Side-chain replacements in a nanobody against a ThuA-like domain-containing protein

The target is a ThuA-like domain-containing protein: MTNAIRSNVLRRYCLRAAAACAALACVAAAPPPPDLDPPAKGTKVLIVTGIDYPGHPWRETAPRLKELLEKDARLGVRIVEDPEALASPKLALWDVVIIHFQDWEKPGPGPEARANLTRFVEGGKGLVLTHFACGAWDGEWPEFKKLAGRVWDPKLRGHDPHGTFTVRIADSAHPITKGLSSFETLDELYTCLAGDAPIHVVADAVSKVDNKVYPMAFVLPYGKGRVFHSVLGHDARAYNEAVGALMRRGCAWAAGIEPK

The starting nanobody (VHH), numbered sequentially along its chain: EVQLLESGGGEVQPGGSLRLSCAASGFTFSSYFMSWYRQAPGKQREWVSVIKIRGLTEYAESVKGRFTISRDNAKNTLYLQMSSLRAEDTAVYYCAKLPPGFGSDEDIYWGQGTLVTVKP

The predicted pose of the binder on its target:
Amino acid sequence: MTNAIRSNVLRRYCLRAAAACAALACVAAAPPPPDLDPPAKGTKVLIVTGIDYPGHPWRETAPRLKELLEKDARLGVRIVEDPEALASPKLALWDVVIIHFQDWEKPGPGPEARANLTRFVEGGKGLVLTHFACGAWDGEWPEFKKLAGRVWDPKLRGHDPHGTFTVRIADSAHPITKGLSSFETLDELYTCLAGDAPIHVVADAVSKVDNKVYPMAFVLPYGKGRVFHSVLGHDARAYNEAVGALMRRGCAWAAGIEPK
Amino acid sequence: EVQLLESGGGEVQPGGSLRLSCAASGFTFSSYFMSWYRQAPGKQREWVSVIKIRGLTEYAESVKGRFTISRDNAKNTLYLQMSSLRAEDTAVYYCAKLPPGFGSDEDIYWGQGTLVTVKP
């Protein structure tokens, strides 16, 4: 009976120490915090993901994004598969956070994660948002709309049918996009973004459905921080070499280093 | 086959109330955002309200505070409680199953609609 439950070894030690460690008994059986030690060198980039939802293949897209980012040898990238990791005091050791989740079926990361992320970006660290991240904290956290610049709005059409479209360079002088050319991608052209904060669009696309121009990538400040928001990246096919170059340069820019 | 069957429409005096229902079948109801849209004669279809998978709700400004969207996942039924009805609320009301996430218009499944008439 004592060997029937793998997790009970730690509980047995806690129970044996209960008389001496009453403070430990007050800590609910919360999972241990994620290991958030950053890479030893370079610009430290944390991809935050791990929320399952049909059509959001983060187990494929997060590693692919990491691979594309690390083609810039200055970027040390790690993936954490638990958005509550944003609450960790170790977040301050990082240079850029990449939001690679949305949370339709469960609450987004709680008040401590929200406050910690806000301090991180407001204090001068970088924020990157990817594709479905415009749906993170959906309706739960009004400040996220200011952090992201634009978020999903149910009044708007969501996106064009999944297909091929041209991503155009809207500002060839911006450090992120100088030297980049327009490219084709197989993705969802998002049409659903709303927000009041001023944004600077660096890449856009023309919808084949309504002939309107939509932002595909844009930047904004938040406090002392830099925010790079890309709505590209539905699945692994959407993380092609051209999108990879855009993401590397956006991430470098958000970190305060020269895009290359 | 996805089916959305609206009911509860009818004629009502200004300031009155109606409750619309939408019986859903052919999909896992609890896994999808559900919406109400409406279309007045000669106008484009417009969004009214959404209820999300976790039960969070949003409303068009024109109906906020007067309309309440709700769902009963055990009965696969979407509701719209309408109160303080005005002449401009006269429309055919459509139940809609939204695709996962945001979706494109081609991925929206529509009911046949139920007519609401607010008398002058």

All structures and binding effects here are computed, not measured.

1. Should the binder carry K52A+E58V, its predicted affinity falls far below that of the starting sequence, our first working design. Both positions lie in CDR2. Lys52 forms a salt bridge with target Asp138 and rests against target Trp152, while Glu58 touches target Pro154 and sits near the like charges of target Asp138 and Asp153. Alanine cannot keep the salt bridge, which is a plausible cost. However, the variant has no reliable modelled pose, and the effects of the two replacements cannot be separated.

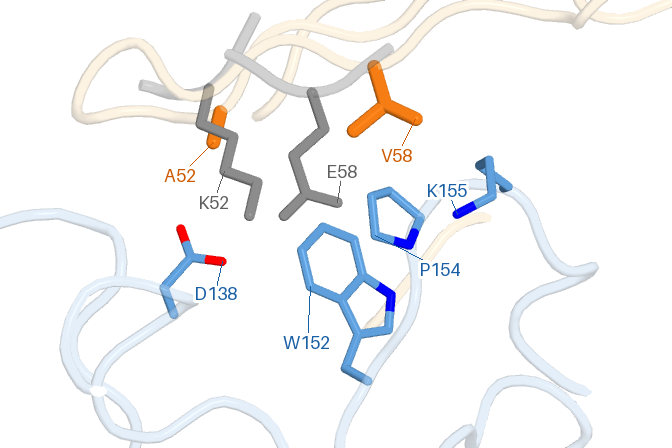
K52A+E58V near target Asp138, Trp152 and Pro154, with old side chains in gray, new ones in orange and target residues in blue. These views use one predicted model apiece and draw its polar contacts as dashes; a bond that most other predictions lack is treated as absent in the text.

2. The R54E+G101Y variant is predicted to engage the target far less strongly than the working design does. Arg54 in CDR2 lies along the target loop from Trp104 to Pro107 and pairs with target Glu140. Gly101 in CDR3 makes a backbone hydrogen bond to target Tyr53. The new contacts are uncertain, but glutamate would turn an attraction into a repulsion, and tyrosine puts a large ring where there was no side chain. Either could account for the loss.

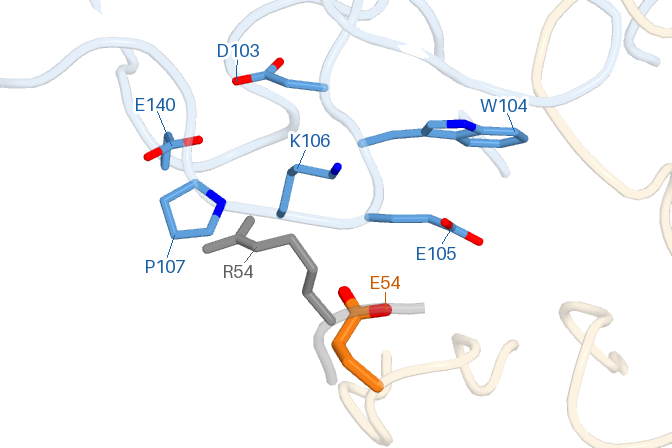
The R54E replacement, with target residues Asp103 to Pro107 and Glu140.

3. For R54H, the affinity prediction points sharply down. This time the binder's Arg54 changes alone, and the complex can no longer be modelled with confidence. Histidine is shorter than arginine and mostly uncharged at neutral pH, so it probably neither holds the salt bridge to target Glu140 nor covers the neighbouring target loop as well. A position can evidently suffer without its charge being reversed.

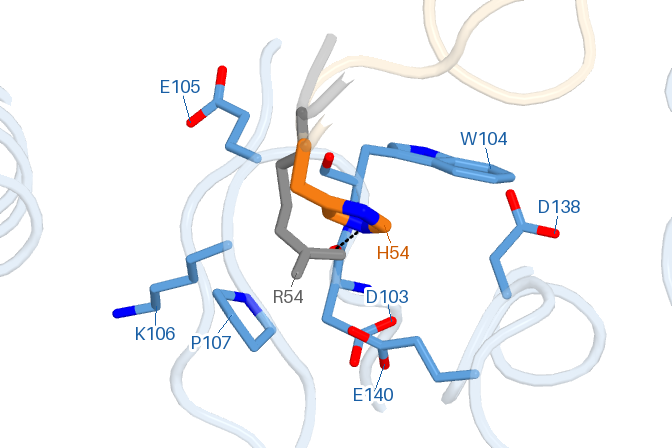
R54H beside target Trp104, Glu105, Lys106, Pro107 and Glu140.

4. The I53R+L56V variant is expected to bind the target much worse. In CDR2, Ile53 leans on target Glu105, and Leu56 only grazes target Asp138 and Glu140. An arginine near a glutamate looks attractive on paper, yet no dependable pose emerges to support such a pair. Opposite charges also need suitable geometry, and either replacement might disturb the loop that presents the binder's Lys52 and Arg54.

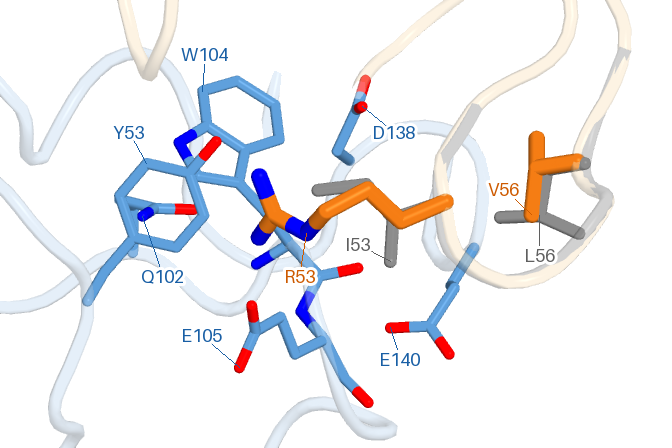
I53R+L56V laid onto the working design's pose, with target Trp104, Glu105, Asp138 and Glu140.

5. D105E+E106T appears strongly detrimental to predicted binding. These CDR3 residues meet a single target loop, with binder Asp105 against target Arg157 and binder Glu106 against target Pro161. The first replacement keeps the charge and adds a methylene group, while the second removes a charge and branches close to the backbone. The variant's placement is uncertain, and the old contacts alone do not explain so large a drop.

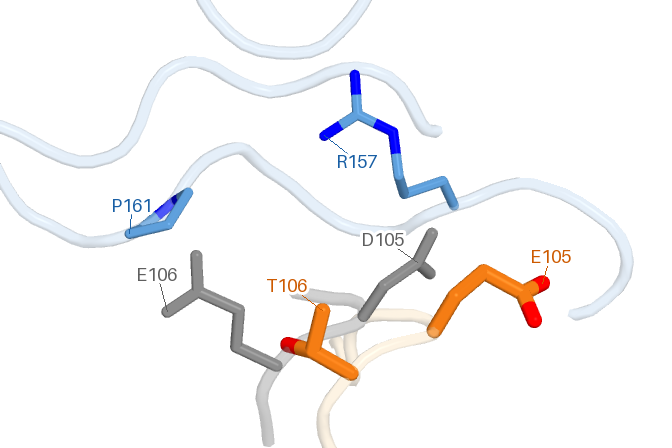
D105E+E106T with target Arg157 and Pro161.

6. In silico, the affinity of the V50F+E58M variant declines steeply relative to the working design. Val50 and Glu58 of CDR2 both touch target Pro154. Proline often stacks well with aromatic rings, but phenylalanine needs much more room than valine, and methionine removes the carboxylate at position 58. With no trustworthy pose to inspect, crowding and the loss of glutamate both remain possible causes.

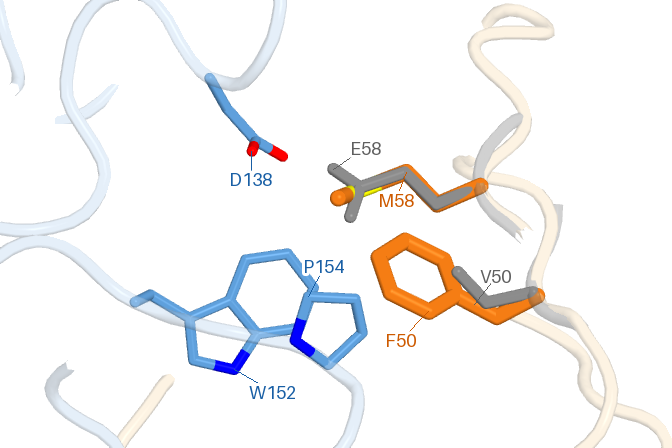
V50F+E58M superimposed on the working design's pose, with target Asp138, Trp152 and Pro154.

7. Should the binder carry F102W, its computed affinity drops a long way. Phe102 in CDR3 sits among target Trp104, Cys134, Gly135, Trp152, Gly158, Tyr190 and Cys192. Tryptophan keeps the aromatic character, but the variant finds no convincing pose. A reasonable inference is that the larger double ring does not fit this enclosed site.

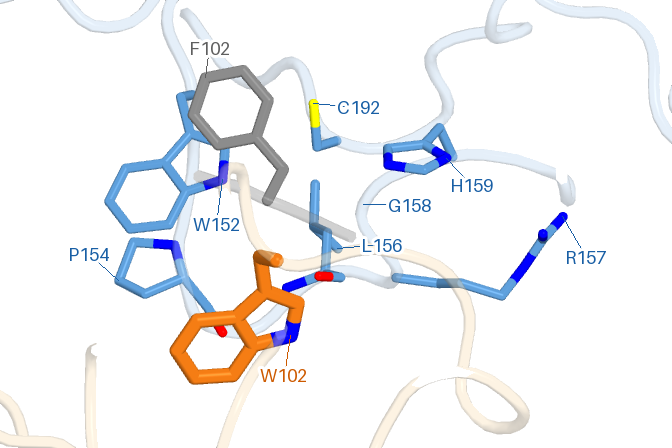
F102W with target Trp152, Pro154, Gly158, His159 and Cys192.

8. The L56F variant is modelled as engaging the target less strongly than the working design does. Leu56 of CDR2 has only glancing contact with target Asp138 and Glu140, and where the phenylalanine would settle is unclear. A larger nonpolar group has little to offer two carboxylates, although such light contacts give no firm explanation of the decline.

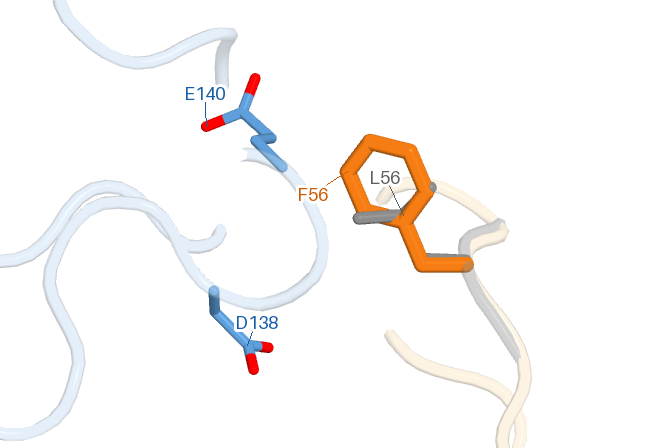
L56F next to target Asp138 and Glu140.

9. For F33L+F102Y, the affinity prediction points down. Phe33 in CDR1 lies against target Trp104 and Trp152, both of which also touch the binder's Phe102. Leucine gives up a flat aromatic face, and tyrosine adds a hydroxyl that needs space and a hydrogen-bonding partner. Either might unsettle this cluster of rings, but the variant is not placed well enough to tell.

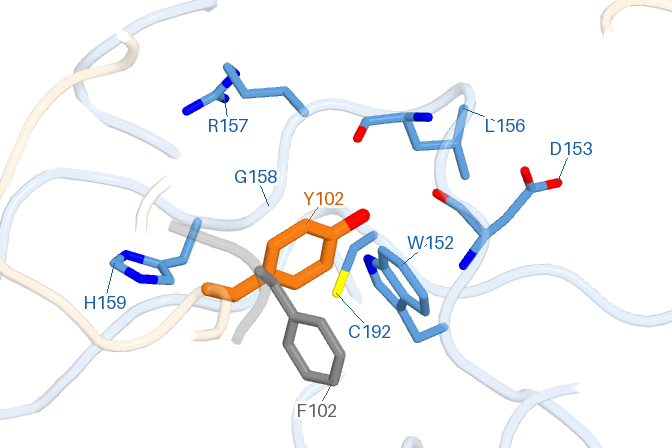
The F102Y replacement laid onto the working design's pose, with target Trp152, Gly158, His159 and Cys192.

10. The I53L+E58D variant is predicted to bind the target worse. Both CDR2 replacements are conservative. Leucine moves the branch point of the side chain that meets target Glu105, and aspartate shortens the one that meets target Pro154. No reliable new contacts can be read, but the result suggests that shape or reach matters at one or both positions. The starting sequence remains the working design.

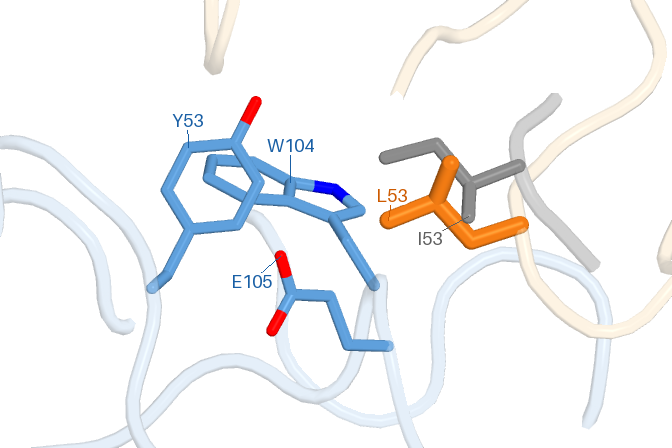
The I53L replacement, with target Tyr53, Trp104 and Glu105.

11. L98R appears beneficial to predicted binding. Leu98 in CDR3 has no consistent contact with the target, whereas arginine reaches the backbone of target Pro154 and forms a hydrogen bond. An exposed backbone carbonyl is a good partner for a long hydrogen-bond donor. This gain seems to outweigh the loss of a backbone hydrogen bond between binder Gly103 and target His159, and L98R joins the working design.

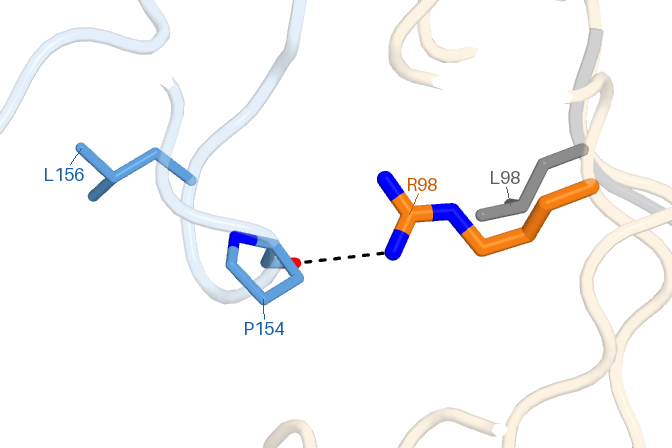
L98R with target Pro154 and Leu156.

12. In silico, the affinity of the F33Y+K52R variant improves over the working design. In CDR1, Tyr33 keeps the contact with target Trp152, trades target Trp104 for Pro154, and adds a hydrogen bond to target Asp138. In CDR2, Arg52 preserves the salt bridge to that aspartate, also bonds to its backbone, and shifts its packing from target Trp152 to Pro154. Elsewhere, binder Arg98 gains a hydrogen bond to the backbone of target Leu156, the backbone of binder Phe102 gains one to target His159, and binder Glu58 no longer sits close to target Asp138, although binder Trp47 loses its touch on target Pro154. Richer bonding around target Asp138 is a likely reason for the gain, but neither replacement can be credited alone. Both are carried forward.

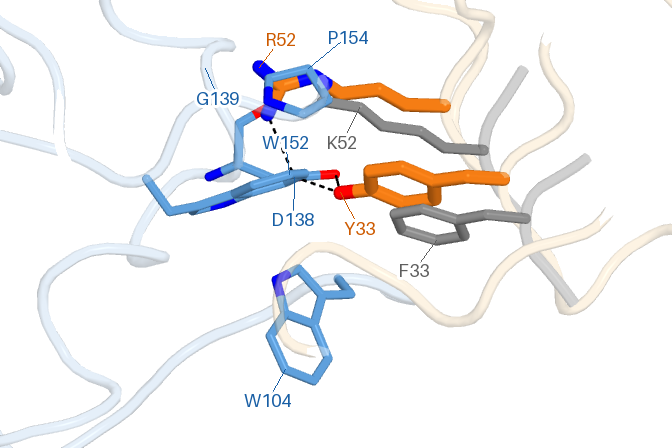
F33Y+K52R with target Trp104, Asp138, Gly139, Trp152 and Pro154.

13. Should the binder carry R98W, its predicted affinity falls. Arg98 of CDR3 donates hydrogen bonds to the backbone of target Pro154 and Leu156. Tryptophan instead lies against target Pro154 and Lys155, and binder Val50 loses contact with that proline. Since both leucine and tryptophan fare worse than arginine here, the position seems to reward a long, charged donor over hydrophobic bulk. Arg98 stays.

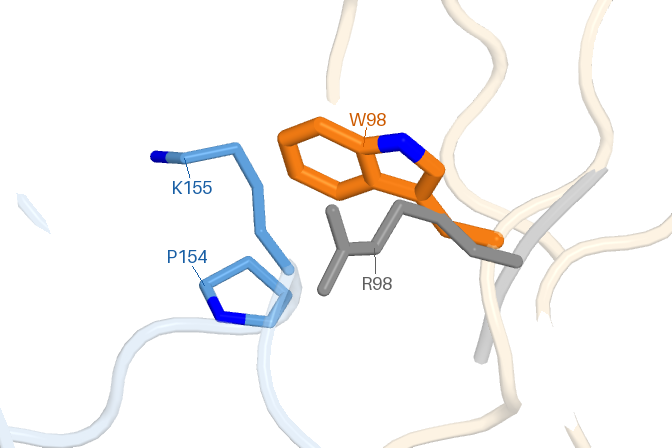
R98W with target Pro154 and Lys155, the previous binder laid onto the variant's pose.

14. The E58I variant is predicted to engage the target far less strongly than the working design does. Glu58 in CDR2 sits near target Asp153, so removing its charge might seem a relief, yet the variant has no credible pose. The contacts do not explain this. Valine, methionine and aspartate at this position all belong to losing pairs, and this single replacement shows that changing the glutamate can be costly by itself.

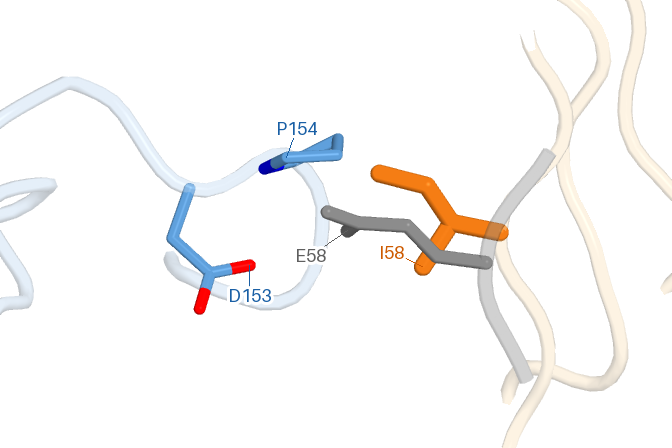
E58I beside target Asp153 and Pro154.

15. For I53P+G101P, the affinity prediction is sharply lower. Pro53 in CDR2 loses the contact that isoleucine makes with target Glu105. Pro101 in CDR3 presses on target Trp104 and Trp152, where glycine only brushes the latter. Meanwhile, the backbone hydrogen bonds from binder Phe102 to target His159 and from binder Gly103 to target Gly158 disappear, as does the contact of binder Asp105 with target Arg157. Proline restricts the backbone and has no amide hydrogen, so the added packing may come at the expense of CDR3's alignment, though the CDR2 change may also contribute.

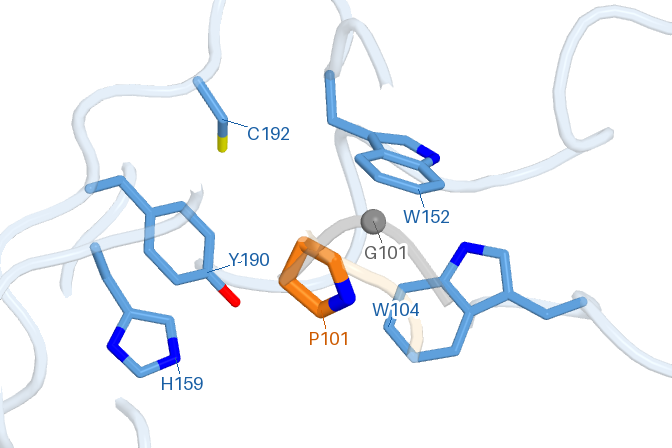
The G101P replacement, with target Trp104, Trp152, His159, Tyr190 and Cys192.

16. The S31K+F102G variant is expected to bind the target better. Position 31 in CDR1 scarcely reaches target Glu105 as either serine or lysine. In CDR3, Gly102 gives up phenylalanine's packing against target Trp104, Phe132, Cys134, Trp152, Tyr190 and Cys192, along with its backbone bond to target His159, and only skims target Trp152 and Gly158. In exchange, binder Gly103 regains its backbone hydrogen bond with target His159, and binder Ser104 meets target Pro161. Glycine may let CDR3 settle more comfortably along the target loop, and lysine may add longer-range attraction to an acidic surface. Their shares are unknown, and both enter the working design.

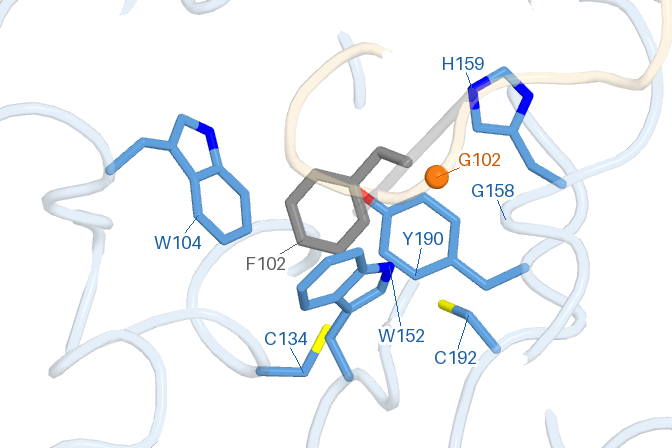
The F102G replacement, with target Trp104, Cys134, Trp152, Gly158, His159, Tyr190 and Cys192.

17. G101V+G102N appears detrimental to computed binding. In CDR3, Gly101 now makes a backbone hydrogen bond to target Trp152. Valine exchanges it for packing against target Trp104, Trp152 and Tyr190, while the binder's Asn102 reaches target His56. Other contacts lapse: binder Glu58 with target Pro154, binder Pro100 with target Tyr53, and binder Ser104 with target His159. The new side chains seem to gain local contact by displacing other parts of the binder, and both glycines are retained.

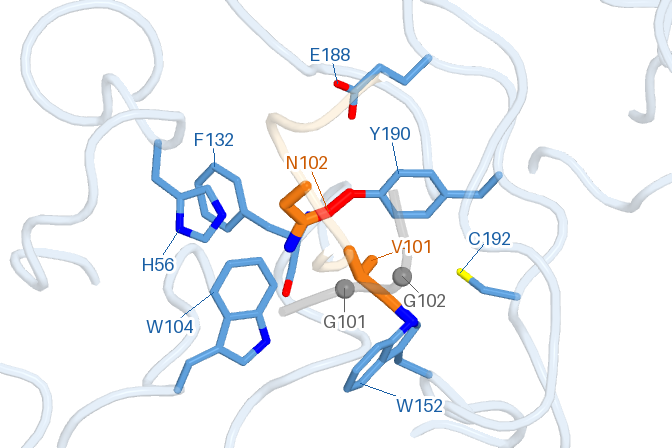
G101V+G102N with target His56, Trp104, Trp152 and Tyr190.

The best design overall carries S31K+F33Y+K52R+L98R+F102G. It is predicted to bind far better than the start, and its interface is modelled with moderate confidence.

Its sequence is: EVQLLESGGGEVQPGGSLRLSCAASGFTFSKYYMSWYRQAPGKQREWVSVIRIRGLTEYAESVKGRFTISRDNAKNTLYLQMSSLRAEDTAVYYCAKRPPGGGSDEDIYWGQGTLVTVKP

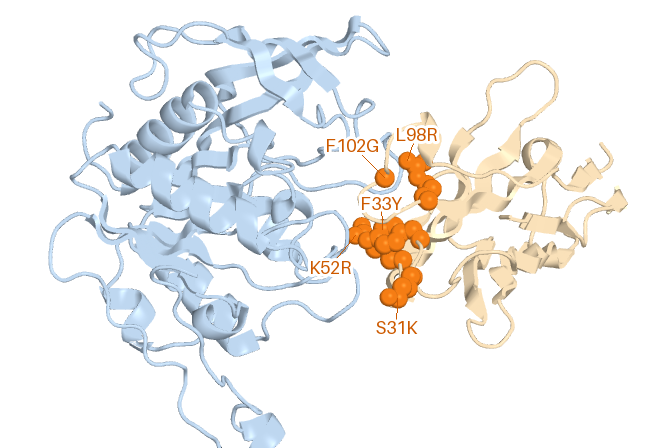
The whole final complex, with the target in pale blue, the binder in pale orange and the side chains that differ from the start as orange spheres.

What this target wants, as far as the predictions go, is a binder that meets its acidic loops with positive charges and hydrogen-bond donors. They favor Tyr33 and Arg52 together around target Asp138, where both also rest on target Trp152 and Pro154. They favor Arg54 opposite target Glu140, and Arg98 reaching the target backbone at Leu156. In CDR3 they favor small, flexible residues, with glycines at 101 to 103 and backbone hydrogen bonds to target Trp152, Gly158 and His159. The binder's Lys31 accompanies one gain, but its own value is untested.

The predictions also favor keeping the binder's Glu58, despite the like charge nearby, and Leu56. Its Val50, Ile53, Asp105 and Glu106 are best left alone too, though that evidence comes only from paired replacements. The changes to avoid are removing the positive charge at 54, placing large aromatic rings at 56, 98 or 102, and filling or stiffening the glycine stretch of CDR3, even where doing so adds packing.